Q: What are the target and the starting binder?

A: The target is phosphoribosyl-AMP cyclohydrolase from Tractidigestivibacter sp., possibly one domain of it: MSHSDAQYTYSGERPSPVSLPDARIRFDERGLVPVVVQQSGTGEVLMVAWSNREALERTIRTRTSWFWSRSRKEFWNKGATSGNVQQVRHVLVDCDADAIVYVVDSPGPACHTGHRSCFFREVPLA

The binder is a nanobody, numbered sequentially rather than by an antibody scheme: QVQLQESGGGLVQPGGSLRLSCAASGLTSSIKATGWFRQAPGKEREFVAMINRKGTYTDYADSVKGRFTISRDNGKNTVYLQMDSLKPEDTAVYYCAALFKGDGGVSNPSNYNSWGQGTQVTVSS

Folding the sequences together gives this model.
């Protein structure tokens, strides 16, 4: 179930290639774009963070996930201190170019709480 | 409390090499990562390289990638910066610094809690 390398979208379609300039990423008024981080193979959503243009470029160049911290106003490279660096296998852009997915191999917990995913709490439905 | 002491700076010709050392003492188990930063006169302190405590991850500023190598010894109390193919623009005071908390803000000097006094590197003919 988790080992289809050809299937990392819900539809099973292989994404169309686009160069970074041709993708025309639409950063918001603060120069940021939301990034969803998804585990390669399983499709599990691990975390959501924000990126500016430079952090996105660093991610592509290094194949490790870089973000812009809105609260600390700094670049950060997830896992750089713990060694649990997210190895980026694909960078996907949504149809409006205003959101990004990093498809990653995450060797350890993505959440500072120690959970595999930051999405470990559930709001019950009525 | 962590104390850091740099050594190994000096005067070298362009194309030459130097090896900087950063010796840590005190509560060294609190160190999660060690970074090298440099500051030229009139400029802000800039990131050069980092290595995490385990030695499993390193990162470099683009301006030094391929020329500088950060490493640590088996005791993990000394971090080295091997600087090869030195250029005049590498002239600066080099500081080592220790980071105790966080996960990924390793290039921002404001996240580092302990700093050495610096060692001068001068690259000139």
């Amino acid at each position: 179930m988790s080992h289809s390398d050809a299937q990392y979208t819900y539809s099973g379609e292989r994404p169309s290639p686009v160069s970074l300039p041709d993708a025309r990423i639409r950063f918001d008024e603060r120069g940021l774009v939301p990034v969803v981080v998804q585990q390669s193979g399983t499709g599990e959503v691990l975390m959501v963070a924000w990126s500016n243009r430079e952090a996105l470029e660093r991610t592509i160049r290094t194949r490790t996930s870089w973000f812009w911290s809105r609260s600390r106003k700094e670049f950060w490279n997830k896992g750089a201190t713990s060694g649990n660096v997210q190895q980026v296998r694909h960078v996907l852009v949504d149809c409006d170019a205003d959101a990004i997915v990093y498809v990653v191999d995450s060797p350890g917990p993505a959440c500072h709480t120690g959970h595999r995913s930051c999405f470990f709490r559930e709001v019950p439905l009525a | 409390q962590v104390q850091l002491q740099e050594s190994g700076g000096g005067l070298v010709q362009p194309g030459g090499s130097l090896r900087l050392s950063c010796a840590a003492s005190g509560l060294t188990s609190s160190i999660k990562a060690t970074g090298w930063f440099r500051q030229a006169p009139g400029k802000e302190r800039e990131f050069v390289a980092m290595i995490n405590r385990k030695g499993t991850y390193t990162d470099y500023a683009d301006s030094v990638k391929g020329r500088f190598t950060i490493s640590r010894d088996n005791g993990k109390n000394t971090v080295y910066l091997q600087m090869d193919s030195l250029k005049p623009e590498d002239t600066a005071v080099y500081y080592c610094a220790a980071l105790f908390k966080g996960d990924g803000g390793v290039s921002n000097p404001s996240n580092y809690n302990s700093w050495g006094q610096g060692t001068q590197v001068t690259v000139s003919s």

Q: Where do they meet?

A: The target offers strand residues Trp66 and Glu74 to Lys78, the Gly79 to Gly83 loop, nearby Arg72 and Val85, and a helix bearing Arg58, Arg61 and Thr62. The binder uses mainly CDR2 and CDR3, with a salt bridge from framework Asp62 to target Arg61. Every structure and outcome here is computed, not measured.

Q: Taking the starting binder as the working design, does a Gly104Asn mutant in CDR3 bind less or more avidly?

A: Less avidly, by prediction. The binder's Gly104 makes a backbone-to-backbone hydrogen bond with target Asn77. The mutant has no reliable pose, so its contacts are unknown; perhaps the loop, as it stands, accommodates asparagine poorly.

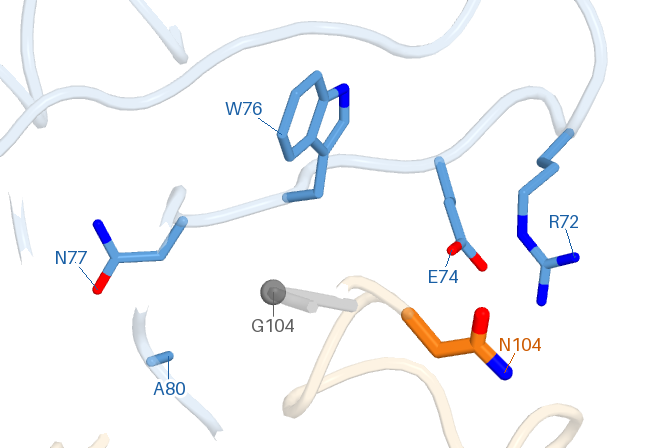
Binder Gly104Asn laid onto the earlier pose near target Trp76 and Asn77, with the old side chain gray, the new one orange and target residues blue. These views use one predicted model apiece and draw its polar contacts as dashes; the discussion ignores those that don't recur across predictions.

Q: If Asn52Asp and Tyr57Ile in CDR2 and Gly105Ala in CDR3 go in together, is the complex more or less stable?

A: Much less stable, as modelled. The binder's Asn52 rests against target Thr81, Tyr57 hydrogen-bonds to target Asn77 and covers Ala80 and Val85, and Gly105 only grazes the target strand. No dependable arrangement emerges, and no single change can be blamed.

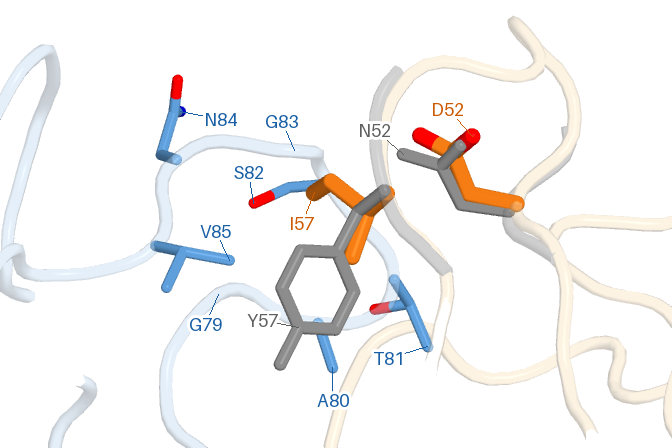
Tyr57Ile and Asn52Asp laid onto the earlier pose, near target Ala80, Thr81 and Val85.

Q: Is complex formation favoured or disfavoured by Gly104Pro?

A: Neither; predicted binding is about the same. Proline lacks an amide hydrogen, and the backbone bond to target Asn77 goes, as do the binder's Asp62 salt bridge and Gly102 bond to target Thr81. New backbone bonds, from binder Asp103 to target Thr81 and binder Gly105 to target Glu74, may compensate. The change is not kept.

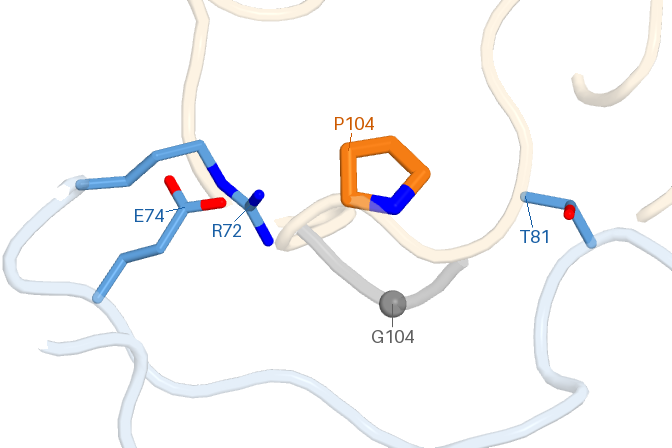
Gly104Pro near target Arg72, Glu74 and Thr81, with the old binder laid onto the new pose.

Q: Would Tyr57Leu, with Val106His and Asn111Asp in CDR3, make binding worse or better?

A: Far worse, in the prediction, with no trustworthy pose. Besides losing Tyr57, the binder replaces Val106, which lies against target Ala80, and Asn111, which hydrogen-bonds to target Arg72 and Glu74. An aspartate beside that glutamate could be repelled, but the effects cannot be separated.

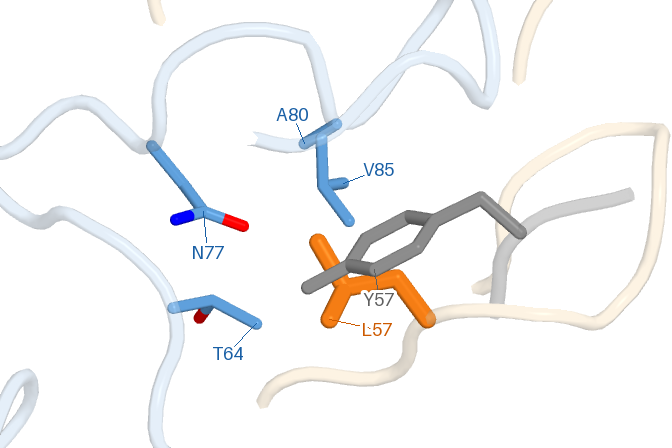
Tyr57Leu with target Asn77, Ala80 and Val85.

Q: Does Asn52Ser weaken the interaction?

A: Yes, it is predicted to weaken it greatly. The binder's Asn52 sits against target Thr81, and with serine the complex cannot be placed with confidence. Serine is polar but shorter, so the reach of the amide probably matters.

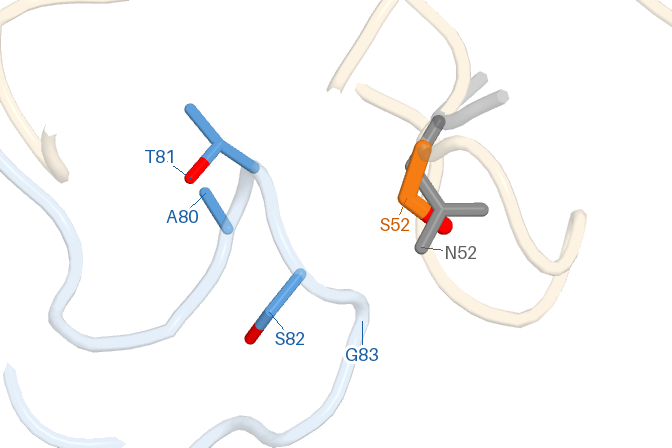
Asn52Ser beside target Ala80, Thr81 and Ser82.

Q: Comment on whether Val106Ile favours or disfavours binding.

A: It disfavours predicted binding. The binder's Val106 touches target Ala80, and isoleucine leaves the pose uncertain. Both side chains are branched and hydrophobic, so there may be little room for the extra carbon.

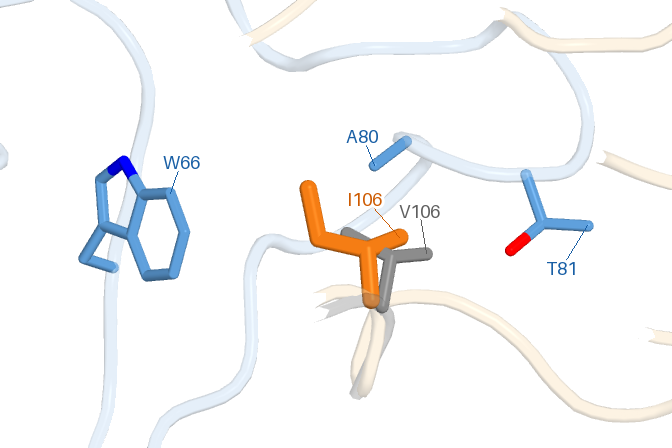
Val106Ile with target Trp66, Ala80 and Thr81.

Q: Does a Tyr57Val mutant bind less or more avidly than the working design?

A: About equally avidly, as computed. Valine keeps the contact with target Ala80 but gives up Asn77 and Val85. The binder also loses its Asp62 salt bridge and Gly102 hydrogen bond, while its Asp103 gains a bond to target Ser82. The ring seems dispensable here, but the change is not carried forward.

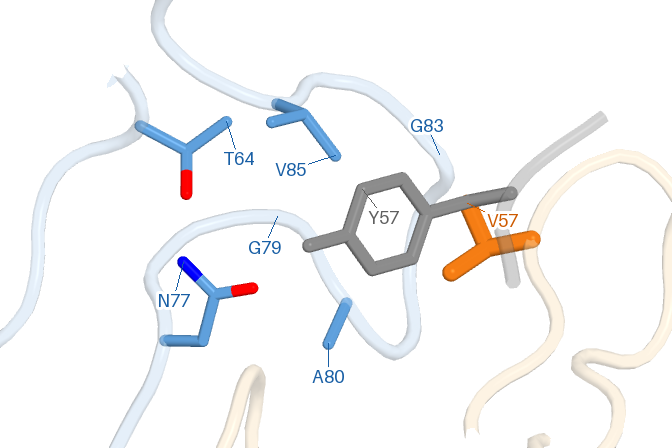
Tyr57Val with target Asn77, Ala80 and Val85.

Q: With Ala33Pro in CDR1, plus Leu99Phe and Gly102His in CDR3, is the complex more or less stable?

A: Less stable, by prediction. All three binder positions border target Thr81: Ala33 and Leu99 brush it, and Gly102 hydrogen-bonds to it through the backbone. Larger residues might crowd that threonine, though no reliable pose shows this or singles out one change.

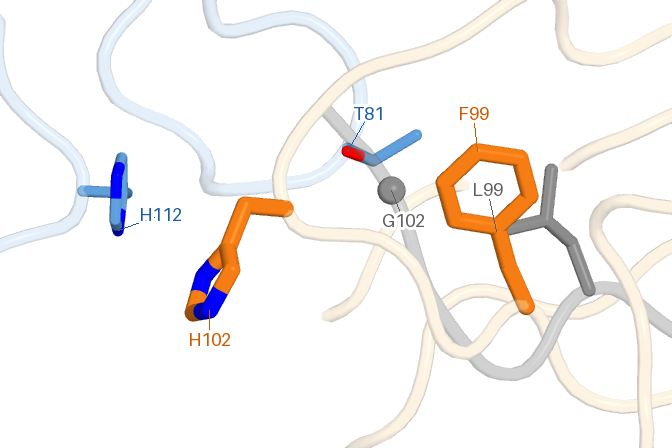
Gly102His and Leu99Phe with target Thr81 and His112.

Q: Is complex formation favoured or disfavoured by Leu99Val?

A: Disfavoured, in the model. The binder's Leu99 hardly reaches target Thr81, yet valine leaves no convincing pose. So faint a contact does not explain the result; leucine may instead support the shape of CDR3.

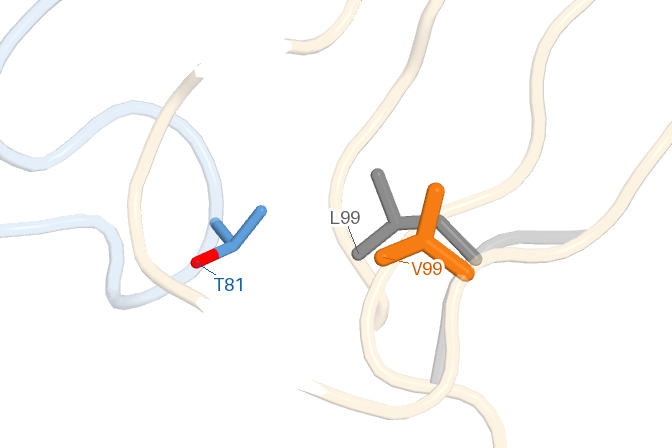
Leu99Val beside target Thr81.

Q: Would Asp59Gly in CDR2 make the binder worse or better?

A: Better, as predicted, and this becomes the working design. The binder's Asp59 only skims target Trp66, glycine makes no lasting contact, and the bond from binder Gly102 to target Thr81 disappears. The gain may come from removing a carboxylate that is poorly suited to lying beside an aromatic ring.

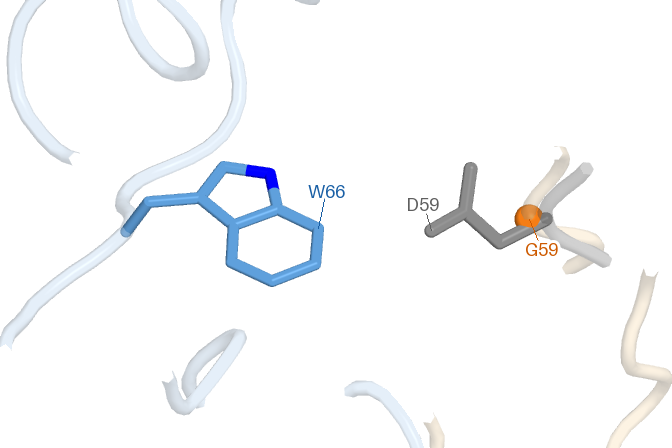
Asp59Gly beside target Trp66.

Q: With Gly59 in place, does Gly104Asn weaken the interaction?

A: Yes, the modelled interaction is far weaker. In the working design, the Gly104 backbone bonds to both target Asn77 and Thr81. Asparagine again yields no dependable pose, so this background does not seem to accommodate it either.

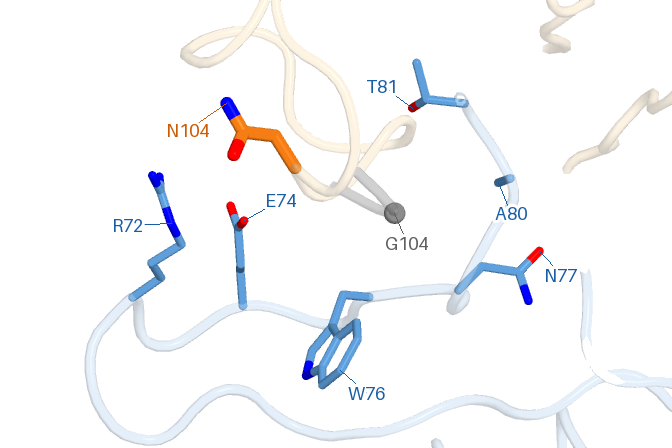
Gly104Asn laid onto the earlier pose, near target Trp76, Asn77 and Thr81.

Q: Comment on whether Tyr57Leu, Gly104Arg and Asn111Tyr together favour or disfavour binding.

A: They strongly disfavour predicted binding. The changes put at risk the binder's Tyr57 and Gly104 bonds to target Asn77, and its Asn111 bond to target Glu74. Two bulky additions might obstruct CDR3, but without a credible pose the cause stays open.

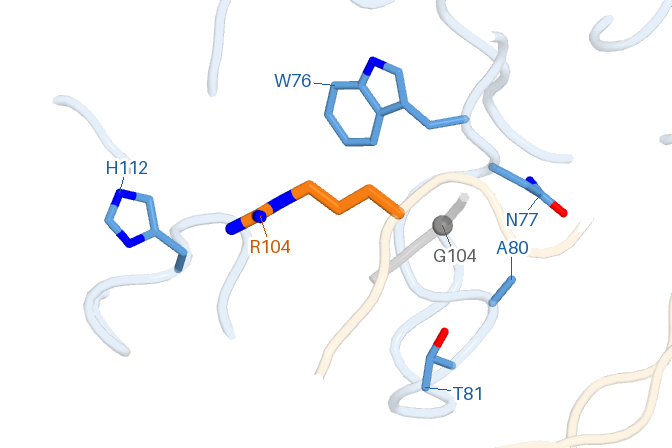
Gly104Arg laid onto the earlier pose, near target Trp76, Asn77 and Thr81.

Q: Does a Ser107Leu mutant in CDR3 bind less or more avidly?

A: More avidly, by prediction, and it becomes the working design. The binder's serine scarcely meets target Arg58 and Trp66, whereas leucine settles against Trp66 and Phe75. Covering those aromatic rings with a hydrophobic side chain probably outweighs the lost contact between binder Val106 and target Ala80.

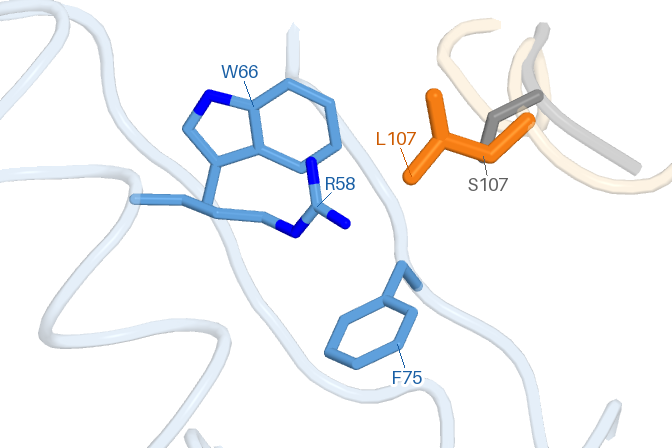
Ser107Leu with target Arg58, Trp66 and Phe75.

Q: If Gly59Tyr, Gly104Asn and Gly105Ala go in together, is the complex more or less stable?

A: Much more stable, as modelled, and all three enter the working design. Where glycine had no steady contact, the binder's Tyr59 hydrogen-bonds to target Arg58 and lies against Arg58, Thr62 and Trp66. Binder Asn104 keeps the backbone bond to target Asn77, nestles along Trp76 to Gly79, and hydrogen-bonds to Thr81 and the backbone of Ala80 and Thr81. Binder Ala105 now presses on target Glu74.

The binder's Asp103 leaves target Gly79 and Ala80 for a salt bridge with Arg72, though close to the like-charged Glu74. Since Gly104Asn alone is unfavourable in earlier backgrounds, its fit probably depends on the accompanying changes or on Leu107. No single change can take the credit.

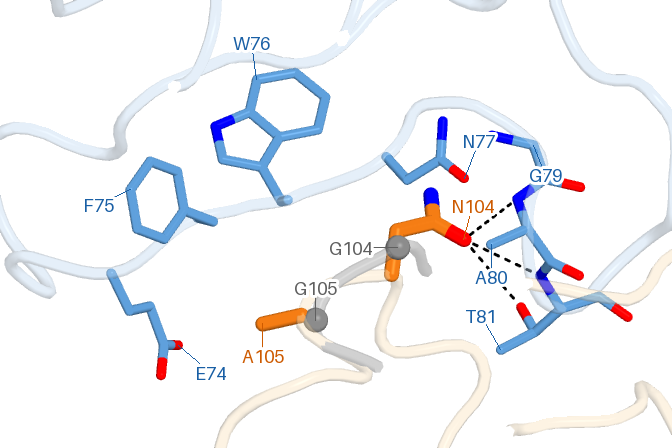
Gly104Asn and Gly105Ala along target Glu74 to Asn77 and Gly79 to Thr81.

Q: Is complex formation favoured or disfavoured by Asn52Asp, Tyr57Asp and Tyr59Ser together?

A: Heavily disfavoured, in the prediction, with no reliable pose. The binder's Asn52 now bonds to the backbone of target Thr81, while its two tyrosines cover target Ala80, Val85 and Trp66. Losing both rings and adding two acids plausibly undoes the CDR2 contact surface, though each change's share is unknown.

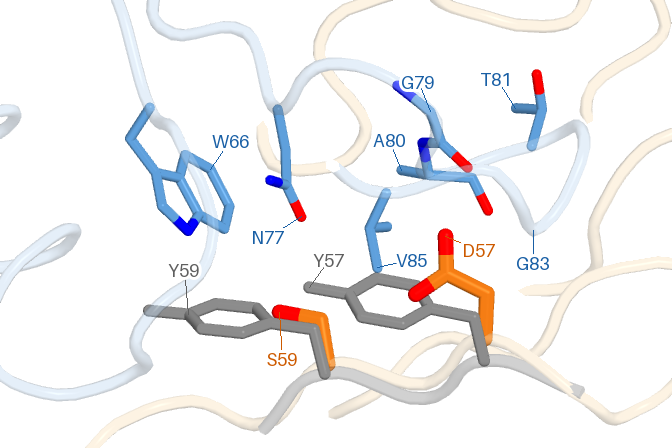
Tyr57Asp and Tyr59Ser laid onto the earlier pose, near target Trp66, Asn77 and Val85.

Q: Would Tyr59Asp alone make the binder worse or better?

A: Far worse, as computed. Aspartate merely brushes target Trp66, losing the contacts with Arg58 and Thr62, and forms no salt bridge with that arginine. The binder's Leu107 also loses target Phe75 and its Asn104 loses Gly79, although its Val106 regains Ala80. This suggests that tyrosine both fills the spot and steadies other contacts.

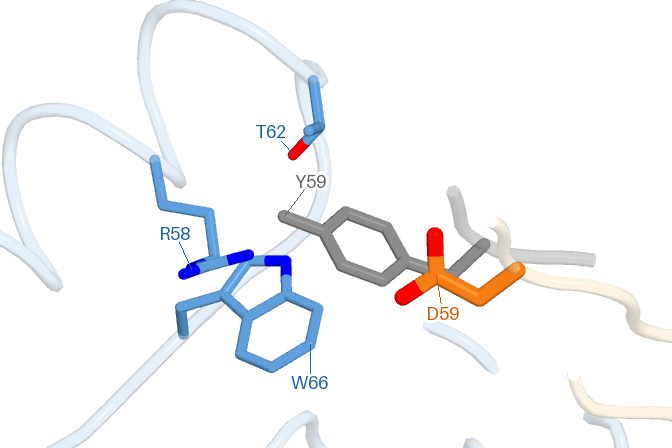
Tyr59Asp with target Arg58, Thr62 and Trp66.

Q: Does Leu107Lys weaken the interaction?

A: Yes, predicted binding drops sharply, and the pose becomes uncertain. The binder's leucine covers target Trp66 and Phe75. Lysine would bring a positive charge to that hydrophobic patch, near target Arg58, which probably suits neither the rings nor the arginine.

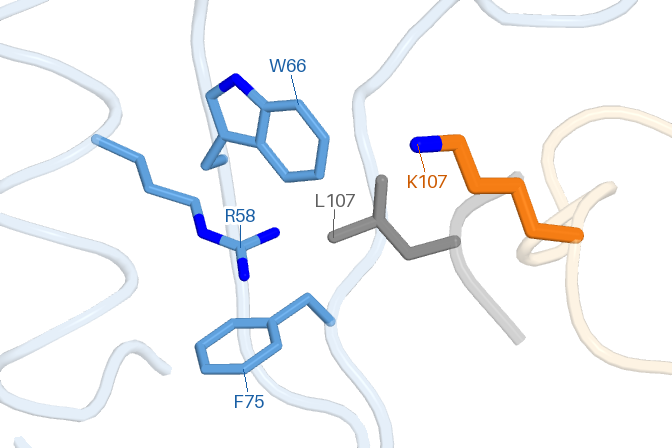
Leu107Lys with target Arg58, Trp66 and Phe75.

Q: Comment on whether Asn52Lys favours or disfavours binding.

A: It strongly disfavours binding in the model. The binder's Asn52 both touches target Thr81 and bonds to its backbone, and lysine gives no dependable pose. With shorter serine also unfavourable, this spot appears to need asparagine's particular size and hydrogen bonding.

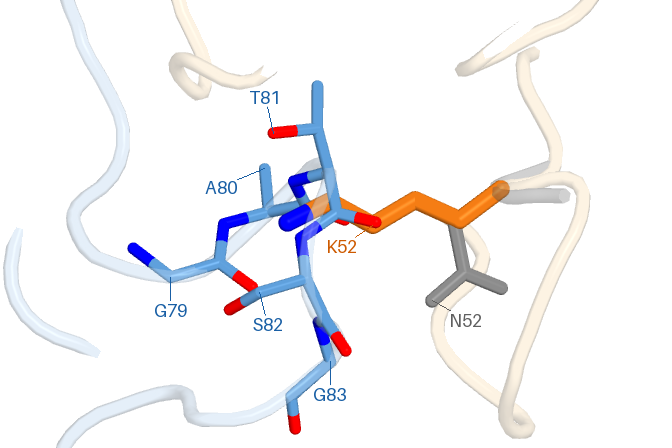
Asn52Lys laid onto the earlier pose, near target Ala80, Thr81 and Ser82.

Q: Which design comes out best overall?

A: The one carrying Asp59Tyr, Gly104Asn, Gly105Ala and Ser107Leu relative to the start. It is predicted to bind far better than the starting binder, with a confidently modelled interface: QVQLQESGGGLVQPGGSLRLSCAASGLTSSIKATGWFRQAPGKEREFVAMINRKGTYTYYADSVKGRFTISRDNGKNTVYLQMDSLKPEDTAVYYCAALFKGDNAVLNPSNYNSWGQGTQVTVSS

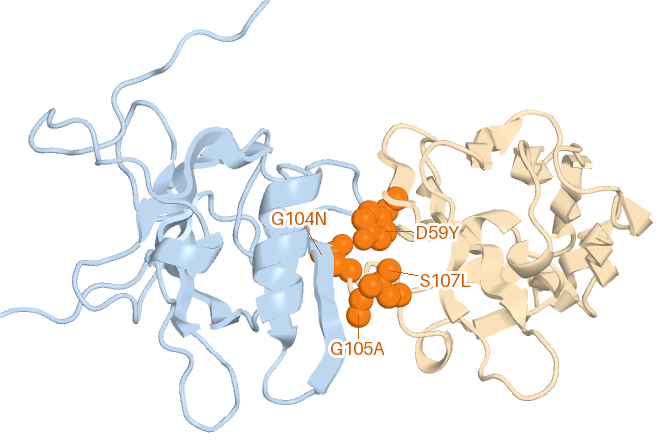
The whole final complex, with the target pale blue, the binder pale orange and side chains that differ from the start as orange spheres.

Q: What does this target want from a binder?

A: The predictions favour covering the patch around target Trp66, with a hydrophobic leucine at binder position 107 reaching Phe75 and a tyrosine at 59 that also hydrogen-bonds to Arg58. They favour keeping the binder's Asn52 against target Thr81. Binder Tyr57 spans target Asn77, Ala80 and Val85, though valine does about as well in the starting design.

In CDR3, they favour Asn104 along the target's Trp76 to Thr81 stretch, but only as seen alongside Tyr59, Ala105 and Leu107. The binder's Asp103, Asn108 and Asn111 supply polar contacts with target Arg72 and Glu74, and its Asp62 pairs with target Arg61, though none is tested alone.

The predictions argue against aspartate at binder position 59, lysine at 107, serine or lysine at 52, and asparagine at 104 without its partners. Even the conservative Leu99Val and Val106Ile changes are disfavoured, so modest contacts are no guarantee that a position is free to vary.